# Fitting an antibody to Sequestosome-1

The starting design is an antibody Fv that sits across helices and loops of Sequestosome-1, the autophagy receptor also called p62.

Target: GPHMSLTVKAYLLGKEDAAREIRRFSFCCSPEPEAEAEAAAGPGPCERLLSRVAALFPALRPGGFQAHYRAERGDLVAFSSDEELTMAMSYVKDDIFRIYIKEK

Starting design: VH: QITLKESGPTLVKPTQTLTLTCTFSGFSLSTKGRMISWIRQPPGKALEWLASIFWSDLKANNPSLKSRLTVTKDTSKNQVVLTMTNMDPVDTATYYCARSNGRGIPFVYFDIWGQGTLVTVSS VL: DIQMTQSPSSLSTSVGDRVTITCRASQDVFLGLAWYQQKPGKAPKLLIYATSYLRSGVASRFSGSGSGTDFTFTISSLQPEDVATYFCQQGLRFPLTFGQGTKLEIK

A model of the two together, with the target as the first chain:
């Protein structure tokens, strides 16, 4: 069936939060309202997003970085869960979801 | 079967604090980023989202109501509690609790609603 | 905040007629639009999510379309049990916001 693709622009940050590397990719979501209450099949959207990031940046390893979004006041706010990703999605602008990656 | 039910006082006086409890069953809040939200509807008017809480205790409040709202949960009792301070007659509305869709991503919708409880604010 | 504007505010038509209701968002919400049915004294019921996805158990005469800021809800052949208020909701940006509703009646 139909699914949604979101354009993600990922900035790998270095010293003083200067972008070292920037990559764009499409991230697909299947919008379904109901899943089994007690069982989750496969990884959630945030885990899938972060795995894609890890695959695209040679310097990164799974779990070796922290993703952020930029909130209304300009602050970088960390996210690592589906719940936090829900809040992060509120800041999509111009059809692009911008995320900022810091190595741990 | 999945259910949500709102409970609390149906009549409060201006300036009092309203406390409403949402008791739910048939699902776990910890599954796939679900949240419970409070949404109200003044008689004959549009629905207004008030506040949401996730299992992780992440919260979102409607900024139009600022510090009047507190939302908390007790996962051992399958309850979410809304506290709204300084009630005024304009706050008269039916108050609903509702559950978000399973993953909540990319968009939030409310797949199960409680029956609602009418709260009247009057002297 | 994203303002959701529905049109028309009310509609009176005959059983069997095609019904069309529109919803406009003040900012781009992508496909993040849901449609609800609410009968008097009852809680809202989710009919359509993510613009065009029909919720399980909802009659196939209901459909939705659109993207971005302009969305349409359609009942292909109005039935007597469809008398209700219908409203849209955007689910992309907090605060989550609802349209003011369209009251649907039978002539």
């Amino acid at each position: 069936g139909p699914h949604m693709s979101l354009t993600v622009k990922a900035y790998l940050l270095g010293k003083e939060d200067a972008a070292r590397e920037i990559r764009r990719f499409s991230f697909c979501c299947s919008p379904e309202p109901e899943a089994e209450a007690e069982a989750a099949a496969g990884p959630g959207p945030c885990e899938r997003l972060l795995s894609r990031v890890a695959a695209l940046f040679p310097a990164l390893r799974p779990g070796g970085f922290q993703a952020h979004y930029r909130a209304e006041r300009g602050d970088l706010v960390a996210f690592s869960s589906d719940e936090e990703l829900t809040m992060a999605m509120s800041y999509v602008k111009d059809d692009i979801f911008r995320i900022y990656i810091k190595e741990k | 079967q999945i259910t949500l039910k709102e409970s609390g006082p149906t009549l409060v006086k201006p300036t009092q604090t309203l406390t409403l409890t949402c008791t739910f069953s048939g699902f776990s809040l910890s599954t796939k980023g679900r949240m419970i939200s409070w949404i109200r509807q003044p008689p004959g008017k549009a629905l207004e989202w008030l506040a949401s809480i996730f299992w992780s205790d992440l919260k979102a409040n409607n900024p139009s109501l600022k510090s009047r709202l507190t939302v908390t949960k007790d996962t051992s009792k399958n309850q979410v509690v809304l506290t709204m301070t300084n009630m005024d007659p304009v706050d008269t509305a039916t108050y609903y609790c509702a559950r978000s869709n399973g993953r909540g991503i990319p968009f939030v919708y409310f797949d199960i609603w409680g029956q609602g409880t009418l709260v009247t604010v009057s002297s | 905040d994203i303002q959701m504007t529905q049109s028309p505010s009310s509609l009176s038509t005959s059983v069997g007629d095609r019904v069309t209701i529109t919803c406009r968002a003040s900012q781009d919400v992508f496909l993040g639009l849901a449609w609800y049915q609410q009968k008097p004294g009852k809680a809202p019921k989710l009919l359509i999510y993510a613009t065009s996805y029909l919720r399980s158990g909802v009659a196939s005469r209901f459909s939705g379309s659109g993207s971005g800021t302009d969305f349409t809800f359609t009942i292909s052949s109005l039935q007597p049990e469809d008398v209700a208020t219908y409203f849209c909701q955007q689910g992309l940006r907090f605060p989550l916001t609802f349209g003011q509703g369209t009251k649907l009646e039978i002539k």

Nothing here is measured; every structure and outcome is a computed prediction. Binder residues are marked HC (heavy chain) or LC (light chain), unmarked residues belong to the target, and numbering runs sequentially along each chain.

HC Phe54, HC Leu58 and HC Ala60 cover a target helix around Glu83 and Met87. The third LC binding loop follows that helix to its end, where LC Arg93 and LC Phe94 hydrogen-bond to Ser90. LC Ala50 and LC Tyr53 rest against Pro31, in a loop leading into an acidic stretch.

## Trial 1

Does LC L31I+L92E+R93S gain or lose affinity against the starting design? It is predicted to lose a great deal.

Beforehand, LC Leu31 touches Met4, LC Leu92 touches Met89, and LC Arg93 hydrogen-bonds to the backbone of Ser90 and Val92. The variant cannot be placed reliably, so its contacts are unknown. A charged glutamate beside nonpolar Met89 is one plausible cost.

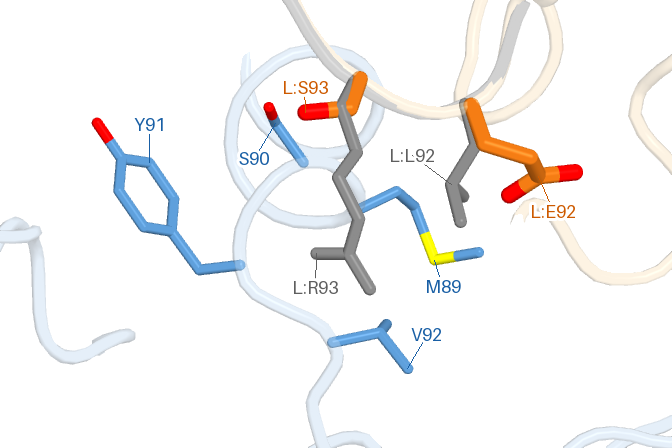
LC L92E+R93S laid onto the earlier pose near Met89, Ser90 and Val92, with old side chains gray, new ones orange and target residues blue. These views use one predicted model apiece and draw its polar contacts as dashes; the description keeps to bonds found in a majority of the models.

## Trial 2

What is the expected outcome of HC G104R + LC L92F+R93K? Probably improved binding, and this variant becomes the running best.

HC Gly104 only grazes Thr86, whereas arginine reaches Ala37 and Ala40 and hydrogen-bonds to the Gly42 backbone. LC Phe92 keeps Met89 and adds Val92, a nonpolar pairing that should suit a larger ring. LC Lys93 retains the bond to the Val92 backbone, though not to Ser90. The whole pose also shifts, with LC Tyr49 and LC Tyr53 gaining bonds to the target backbone, so no single replacement can claim the gain.

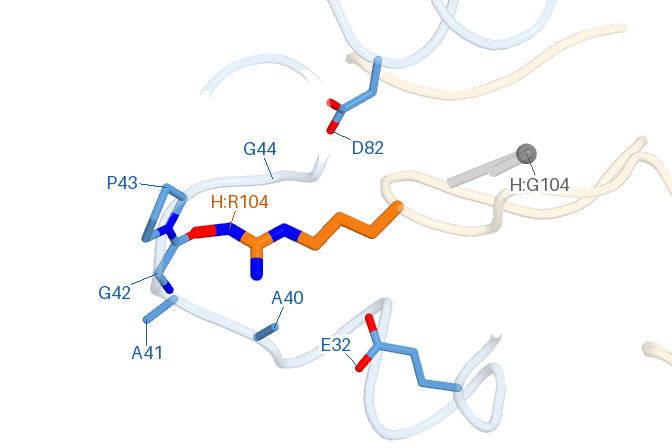
HC G104R near Glu32, Ala40 and Gly42, with the old binder laid onto the new pose.

## Trial 3

Is the binder worse than the running best after LC F30Y+S52F+Y53W? Yes, it is predicted to bind worse.

LC Tyr30 adds a hydrogen bond to Asp95, and LC Phe52 settles against Pro2. But LC Trp53, lacking tyrosine's hydroxyl, drops the bond to the Pro31 backbone, while LC Lys93 and LC Phe94 lose theirs to Val92 and Ser90. These losses may outweigh the additions.

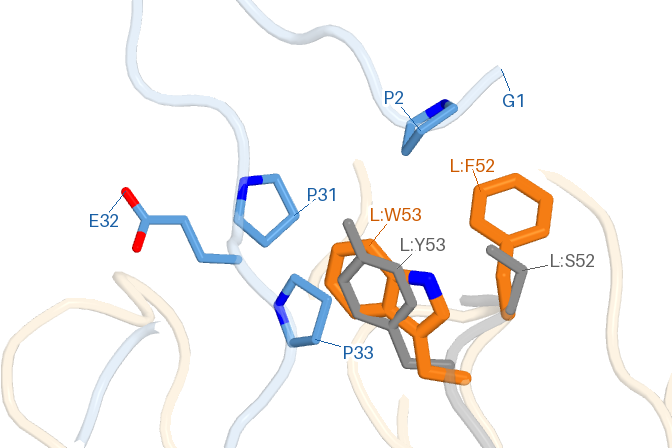
LC S52F+Y53W beside Pro2, Pro31, Glu32 and Pro33.

## Trial 4

Does HC K32P+G102V + LC L31T gain or lose affinity? Neither; predicted affinity is about the same, and the running best stays.

HC Val102 gives a former glycine a side chain to lay against Asp82 and Thr86. The shorter LC Thr31 gives up leucine's hold on Pro2 and Pro31, and HC position 32 has no lasting contact either way. Gains and losses may simply cancel.

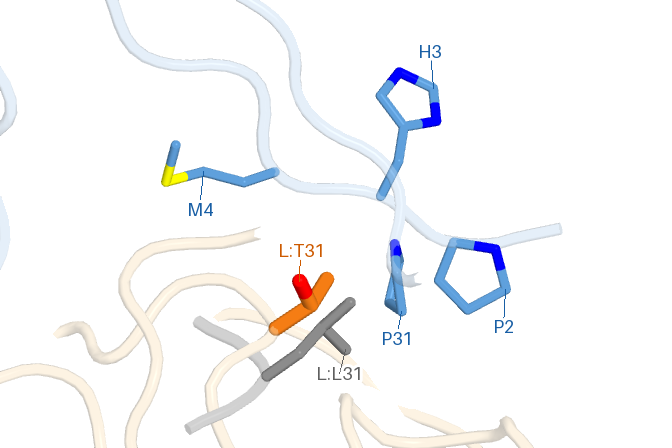
LC L31T among Pro2, His3, Met4 and Pro31.

## Trial 5

What should we expect from HC D111S + LC Y49I+F94M? Probably much weaker binding.

Removing HC Asp111 ought to ease repulsion from Glu34. However, the variant also replaces LC Tyr49, which lies against Pro33 and bonds to the Glu34 backbone, and LC Phe94, which leans on Met87. No dependable pose emerges, so blaming the lost rings is an inference.

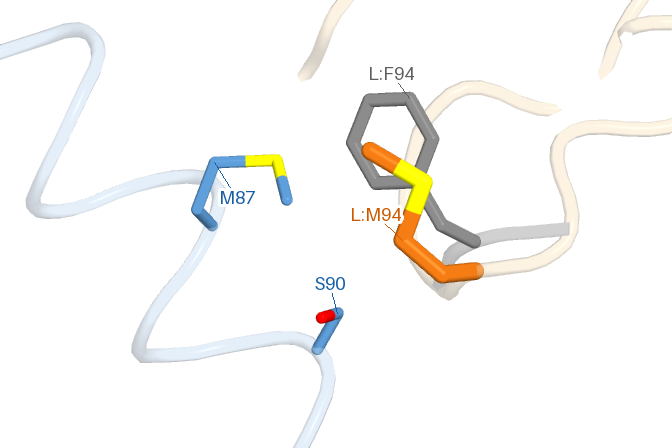
LC F94M beside Met87 and Ser90.

## Trial 6

Does HC K32P+G102V + LC K93P make a worse binder? Yes, its computed binding is far worse.

The same HC pair is tolerated alongside LC L31T in trial 4, which points toward LC Pro93. The lysine it replaces touches Ser90 and bonds to the Val92 backbone. Proline cannot donate a hydrogen bond and may reshape the loop, although the new pose is too uncertain to show this.

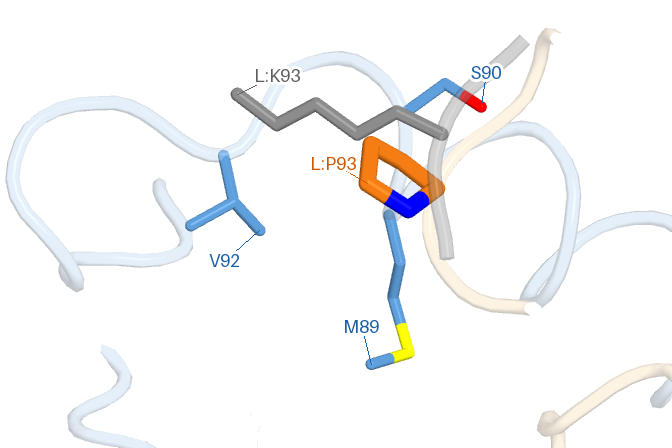
LC K93P near Met89, Ser90 and Val92.

## Trial 7

Does affinity rise or fall with HC N101Q+G102R + LC F94S? It is predicted to fall sharply.

HC Asn101 and HC Gly102 only brush the acidic stretch around Glu34, where arginine might seem welcome. Serine at LC position 94, though, removes the ring that covers Met87. That is a reasonable suspect, but there is no trustworthy pose to check.

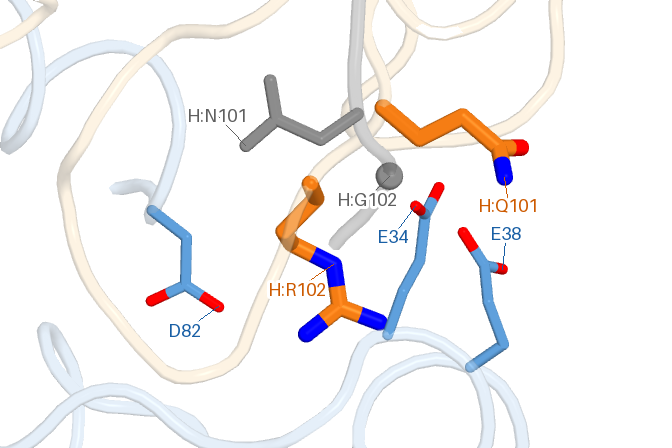
HC N101Q+G102R laid onto the earlier pose near Glu34, Glu38 and Asp82.

## Trial 8

What is the expected result of HC G33D+V108I + LC F94N? Probably greatly diminished binding.

LC Asn94 keeps a backbone bond to Ser90 but trades Met87 for contact with Ser90 and Tyr91. HC Asp33 puts negative charge near Glu83, where glycine has no steady contact, and the salt bridge from HC Arg34 to Glu38 disappears. HC Ile108 reaches Thr86 and Met87, apparently without compensating.

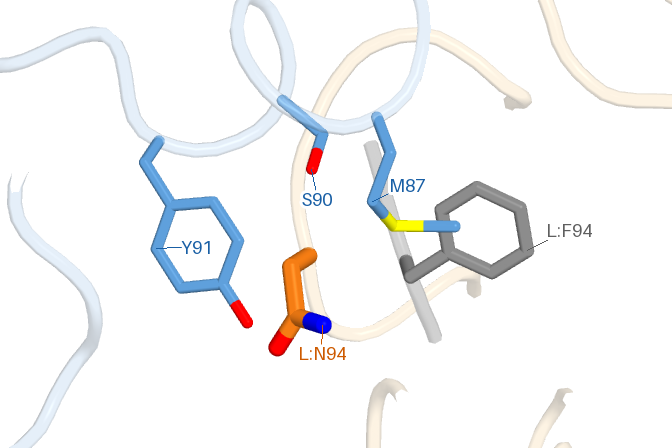
LC F94N with Met87, Ser90 and Tyr91.

## Trial 9

Is the binder worse after HC G33F+R104S + LC F92L? Yes, by a large predicted margin.

HC Ser104 loses arginine's contacts with Ala37, Ala40 and Gly42, and LC Leu92 only skims Met89 and lets go of Val92. HC Phe33 hardly reaches Glu38, whose salt bridge to HC Arg34 is again lost. Both side chains tried at HC position 33 coincide with that loss, suggesting that glycine suits this loop.

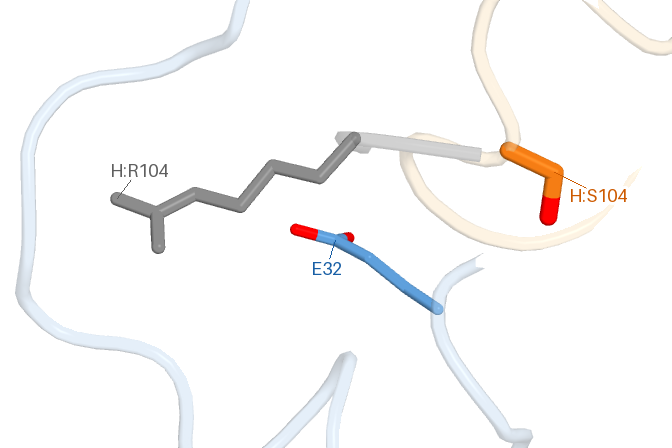
HC R104S near Glu32, with the old binder laid onto the new pose.

## Trial 10

Does HC L58W+G102N + LC F92L gain or lose affinity? It loses heavily in the prediction.

HC Leu58 fits against Glu83, Glu84 and Met87, where tryptophan may be too bulky. The LC Phe92 ring is also removed again, while HC Gly102 has little contact to lose. With the variant's placement unresolved, the contacts cannot settle the cause.

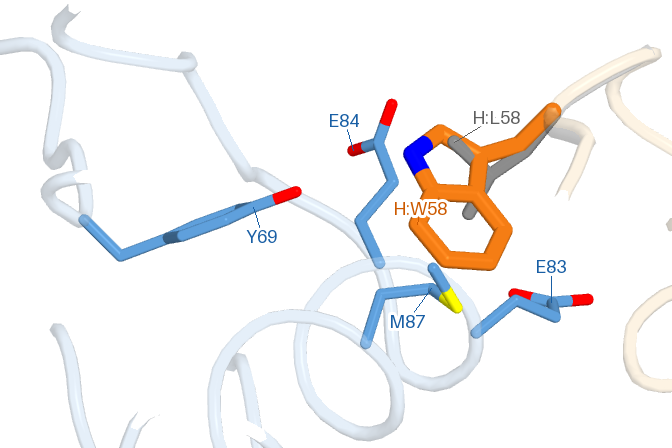
HC L58W laid onto the earlier pose near Tyr69, Glu83, Glu84 and Met87.

## Trial 11

How is HC W55S+R104S + LC K93R expected to fare? Binding probably weakens.

HC Ser55 still hydrogen-bonds to Glu83 but lacks tryptophan's broader contact, and LC Arg93 bonds to the backbone of Ser90 as well as Val92. HC Ser104 makes no lasting contact, so losing arginine's reach toward Gly42 is a likely contributor.

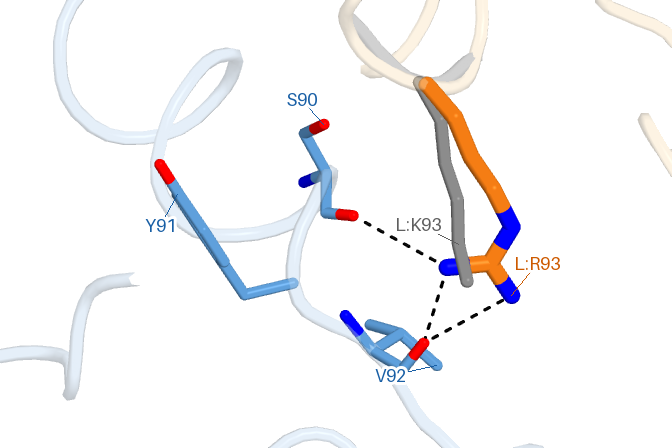
LC K93R beside Ser90, Tyr91 and Val92.

## Trial 12

Is HC K59L+A60K+R104L worse than the running best? Yes, it is modelled as far worse.

HC Lys59 is peripheral, but little HC Ala60 sits directly against Met87, where a long, charged lysine may not fit. Leucine at HC position 104 also lacks arginine's side-chain hydrogen-bond donors. Both explanations are tentative, since the variant finds no convincing placement.

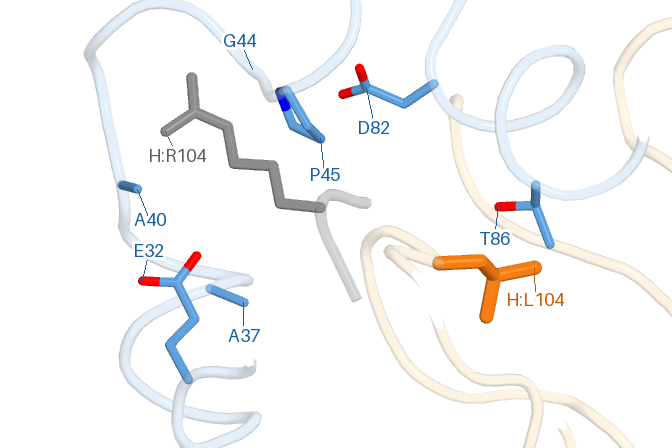
HC R104L laid onto the earlier pose near Glu32, Ala37 and Ala40.

## Trial 13

Does HC R104H + LC L31H+F94R raise or lower affinity? It lowers predicted affinity steeply.

HC His104 only grazes Glu32 and Ala37, with no bond to Gly42. LC Arg94 still touches Met87 but loses the backbone bond to Ser90. LC His31 keeps Pro31 and swaps Pro2 for Met4. Both chains therefore seem to loosen together.

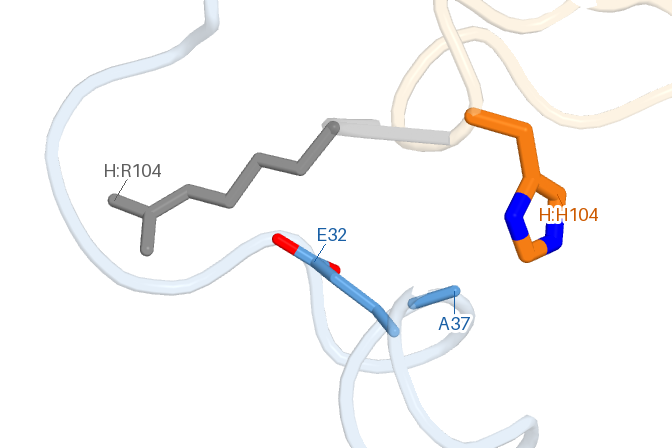
HC R104H near Glu32 and Ala37, with the old binder laid onto the new pose.

## Trial 14

What is the expected outcome of HC G33H + LC Y53D+F94Y? Probably much poorer binding.

LC Tyr53 spreads over Pro2, Pro31, Glu32 and Pro33; aspartate would shrink that surface and bring negative charge toward Glu32. LC Tyr94 adds a polar hydroxyl to the ring beside Met87, and HC His33 replaces a flexible glycine. Any of these could matter, and the pose is too doubtful to distinguish them.

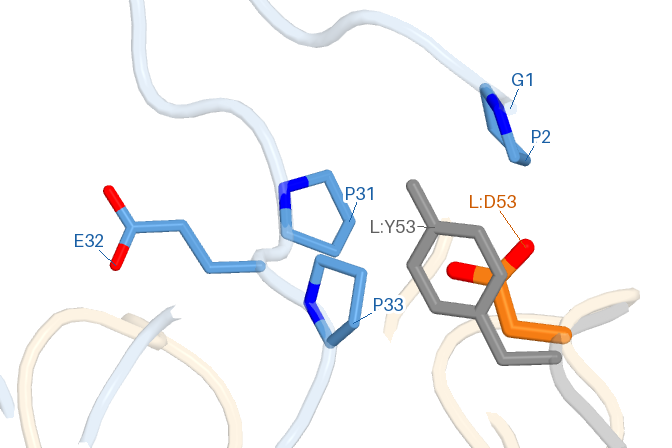
LC Y53D among Pro2, Pro31, Glu32 and Pro33.

## Trial 15

Is the binder worse after HC W55R+G102V+I105S? No, it is predicted to bind better and becomes the running best.

HC Val102 lies against Asp82, Glu83 and Thr86, and HC Ser105 meets Pro31, where both earlier residues make only glancing contacts. HC Arg55 gives up tryptophan's bond to Glu83, though its charge may suit this acidic surface. Nearby, HC Arg103 gains a bond to the Gly42 backbone. Valine also appears in trial 4 without a net gain, so the credit goes to the combination.

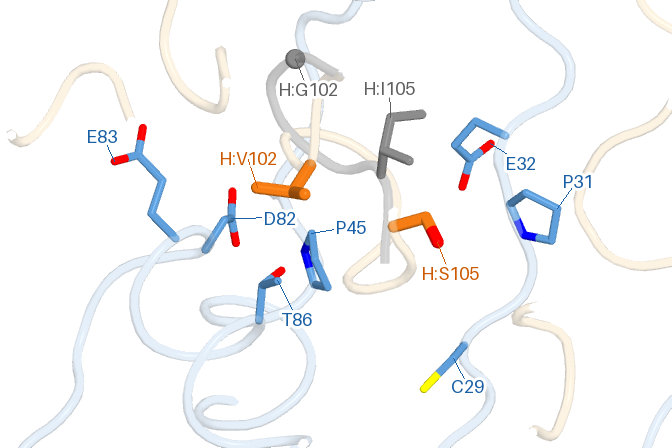
HC G102V+I105S with Pro31, Asp82, Glu83 and Thr86.

## What this target wants

The overall best carries the replacements from trials 2 and 15, HC W55R+G102V+G104R+I105S + LC L92F+R93K, and is predicted to bind far better than the start.

Final design: VH: QITLKESGPTLVKPTQTLTLTCTFSGFSLSTKGRMISWIRQPPGKALEWLASIFRSDLKANNPSLKSRLTVTKDTSKNQVVLTMTNMDPVDTATYYCARSNVRRSPFVYFDIWGQGTLVTVSS VL: DIQMTQSPSSLSTSVGDRVTITCRASQDVFLGLAWYQQKPGKAPKLLIYATSYLRSGVASRFSGSGSGTDFTFTISSLQPEDVATYFCQQGFKFPLTFGQGTKLEIK

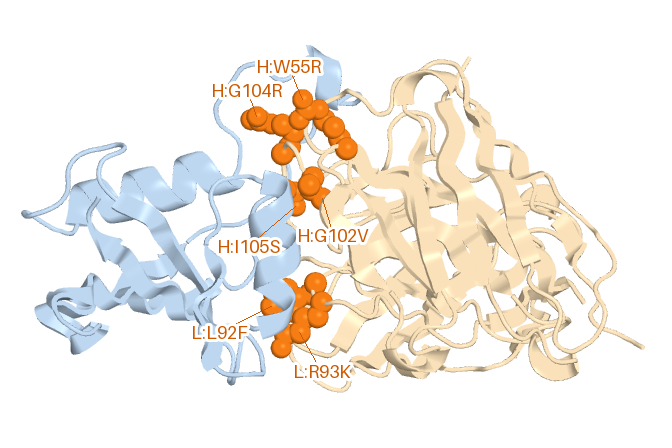
The final complex, with the target pale blue, the binder pale orange and side chains that differ from the start as orange spheres.

Because replacements always come in groups, preferences at single positions are inferences. On the HC side, the predictions favor positive charge facing the target's acids. In the final model, HC Arg34 pairs with Glu38, HC Arg99 with Glu36, HC Arg103 with Asp82 and HC Arg104 with Glu32. HC Arg104 also bonds to the target backbone, and every variant replacing it fares worse.

Along the helix, the predictions favor nonpolar side chains: HC Phe54, HC Leu58, a small HC Ala60, HC Val102, and the rings of LC Phe92 and LC Phe94 against Met89 and Met87. Between those rings, LC position 93 appears to want a long hydrogen-bond donor such as lysine. LC Tyr49 and LC Tyr53 supply aromatic cover for Pro31.

The predictions argue against new acids near target glutamates, proline at LC position 93, and extra bulk at HC positions 33, 58 and 60. Most consistently, they favor keeping LC Phe94: every variant that changes it, even to tyrosine, is predicted to bind far worse.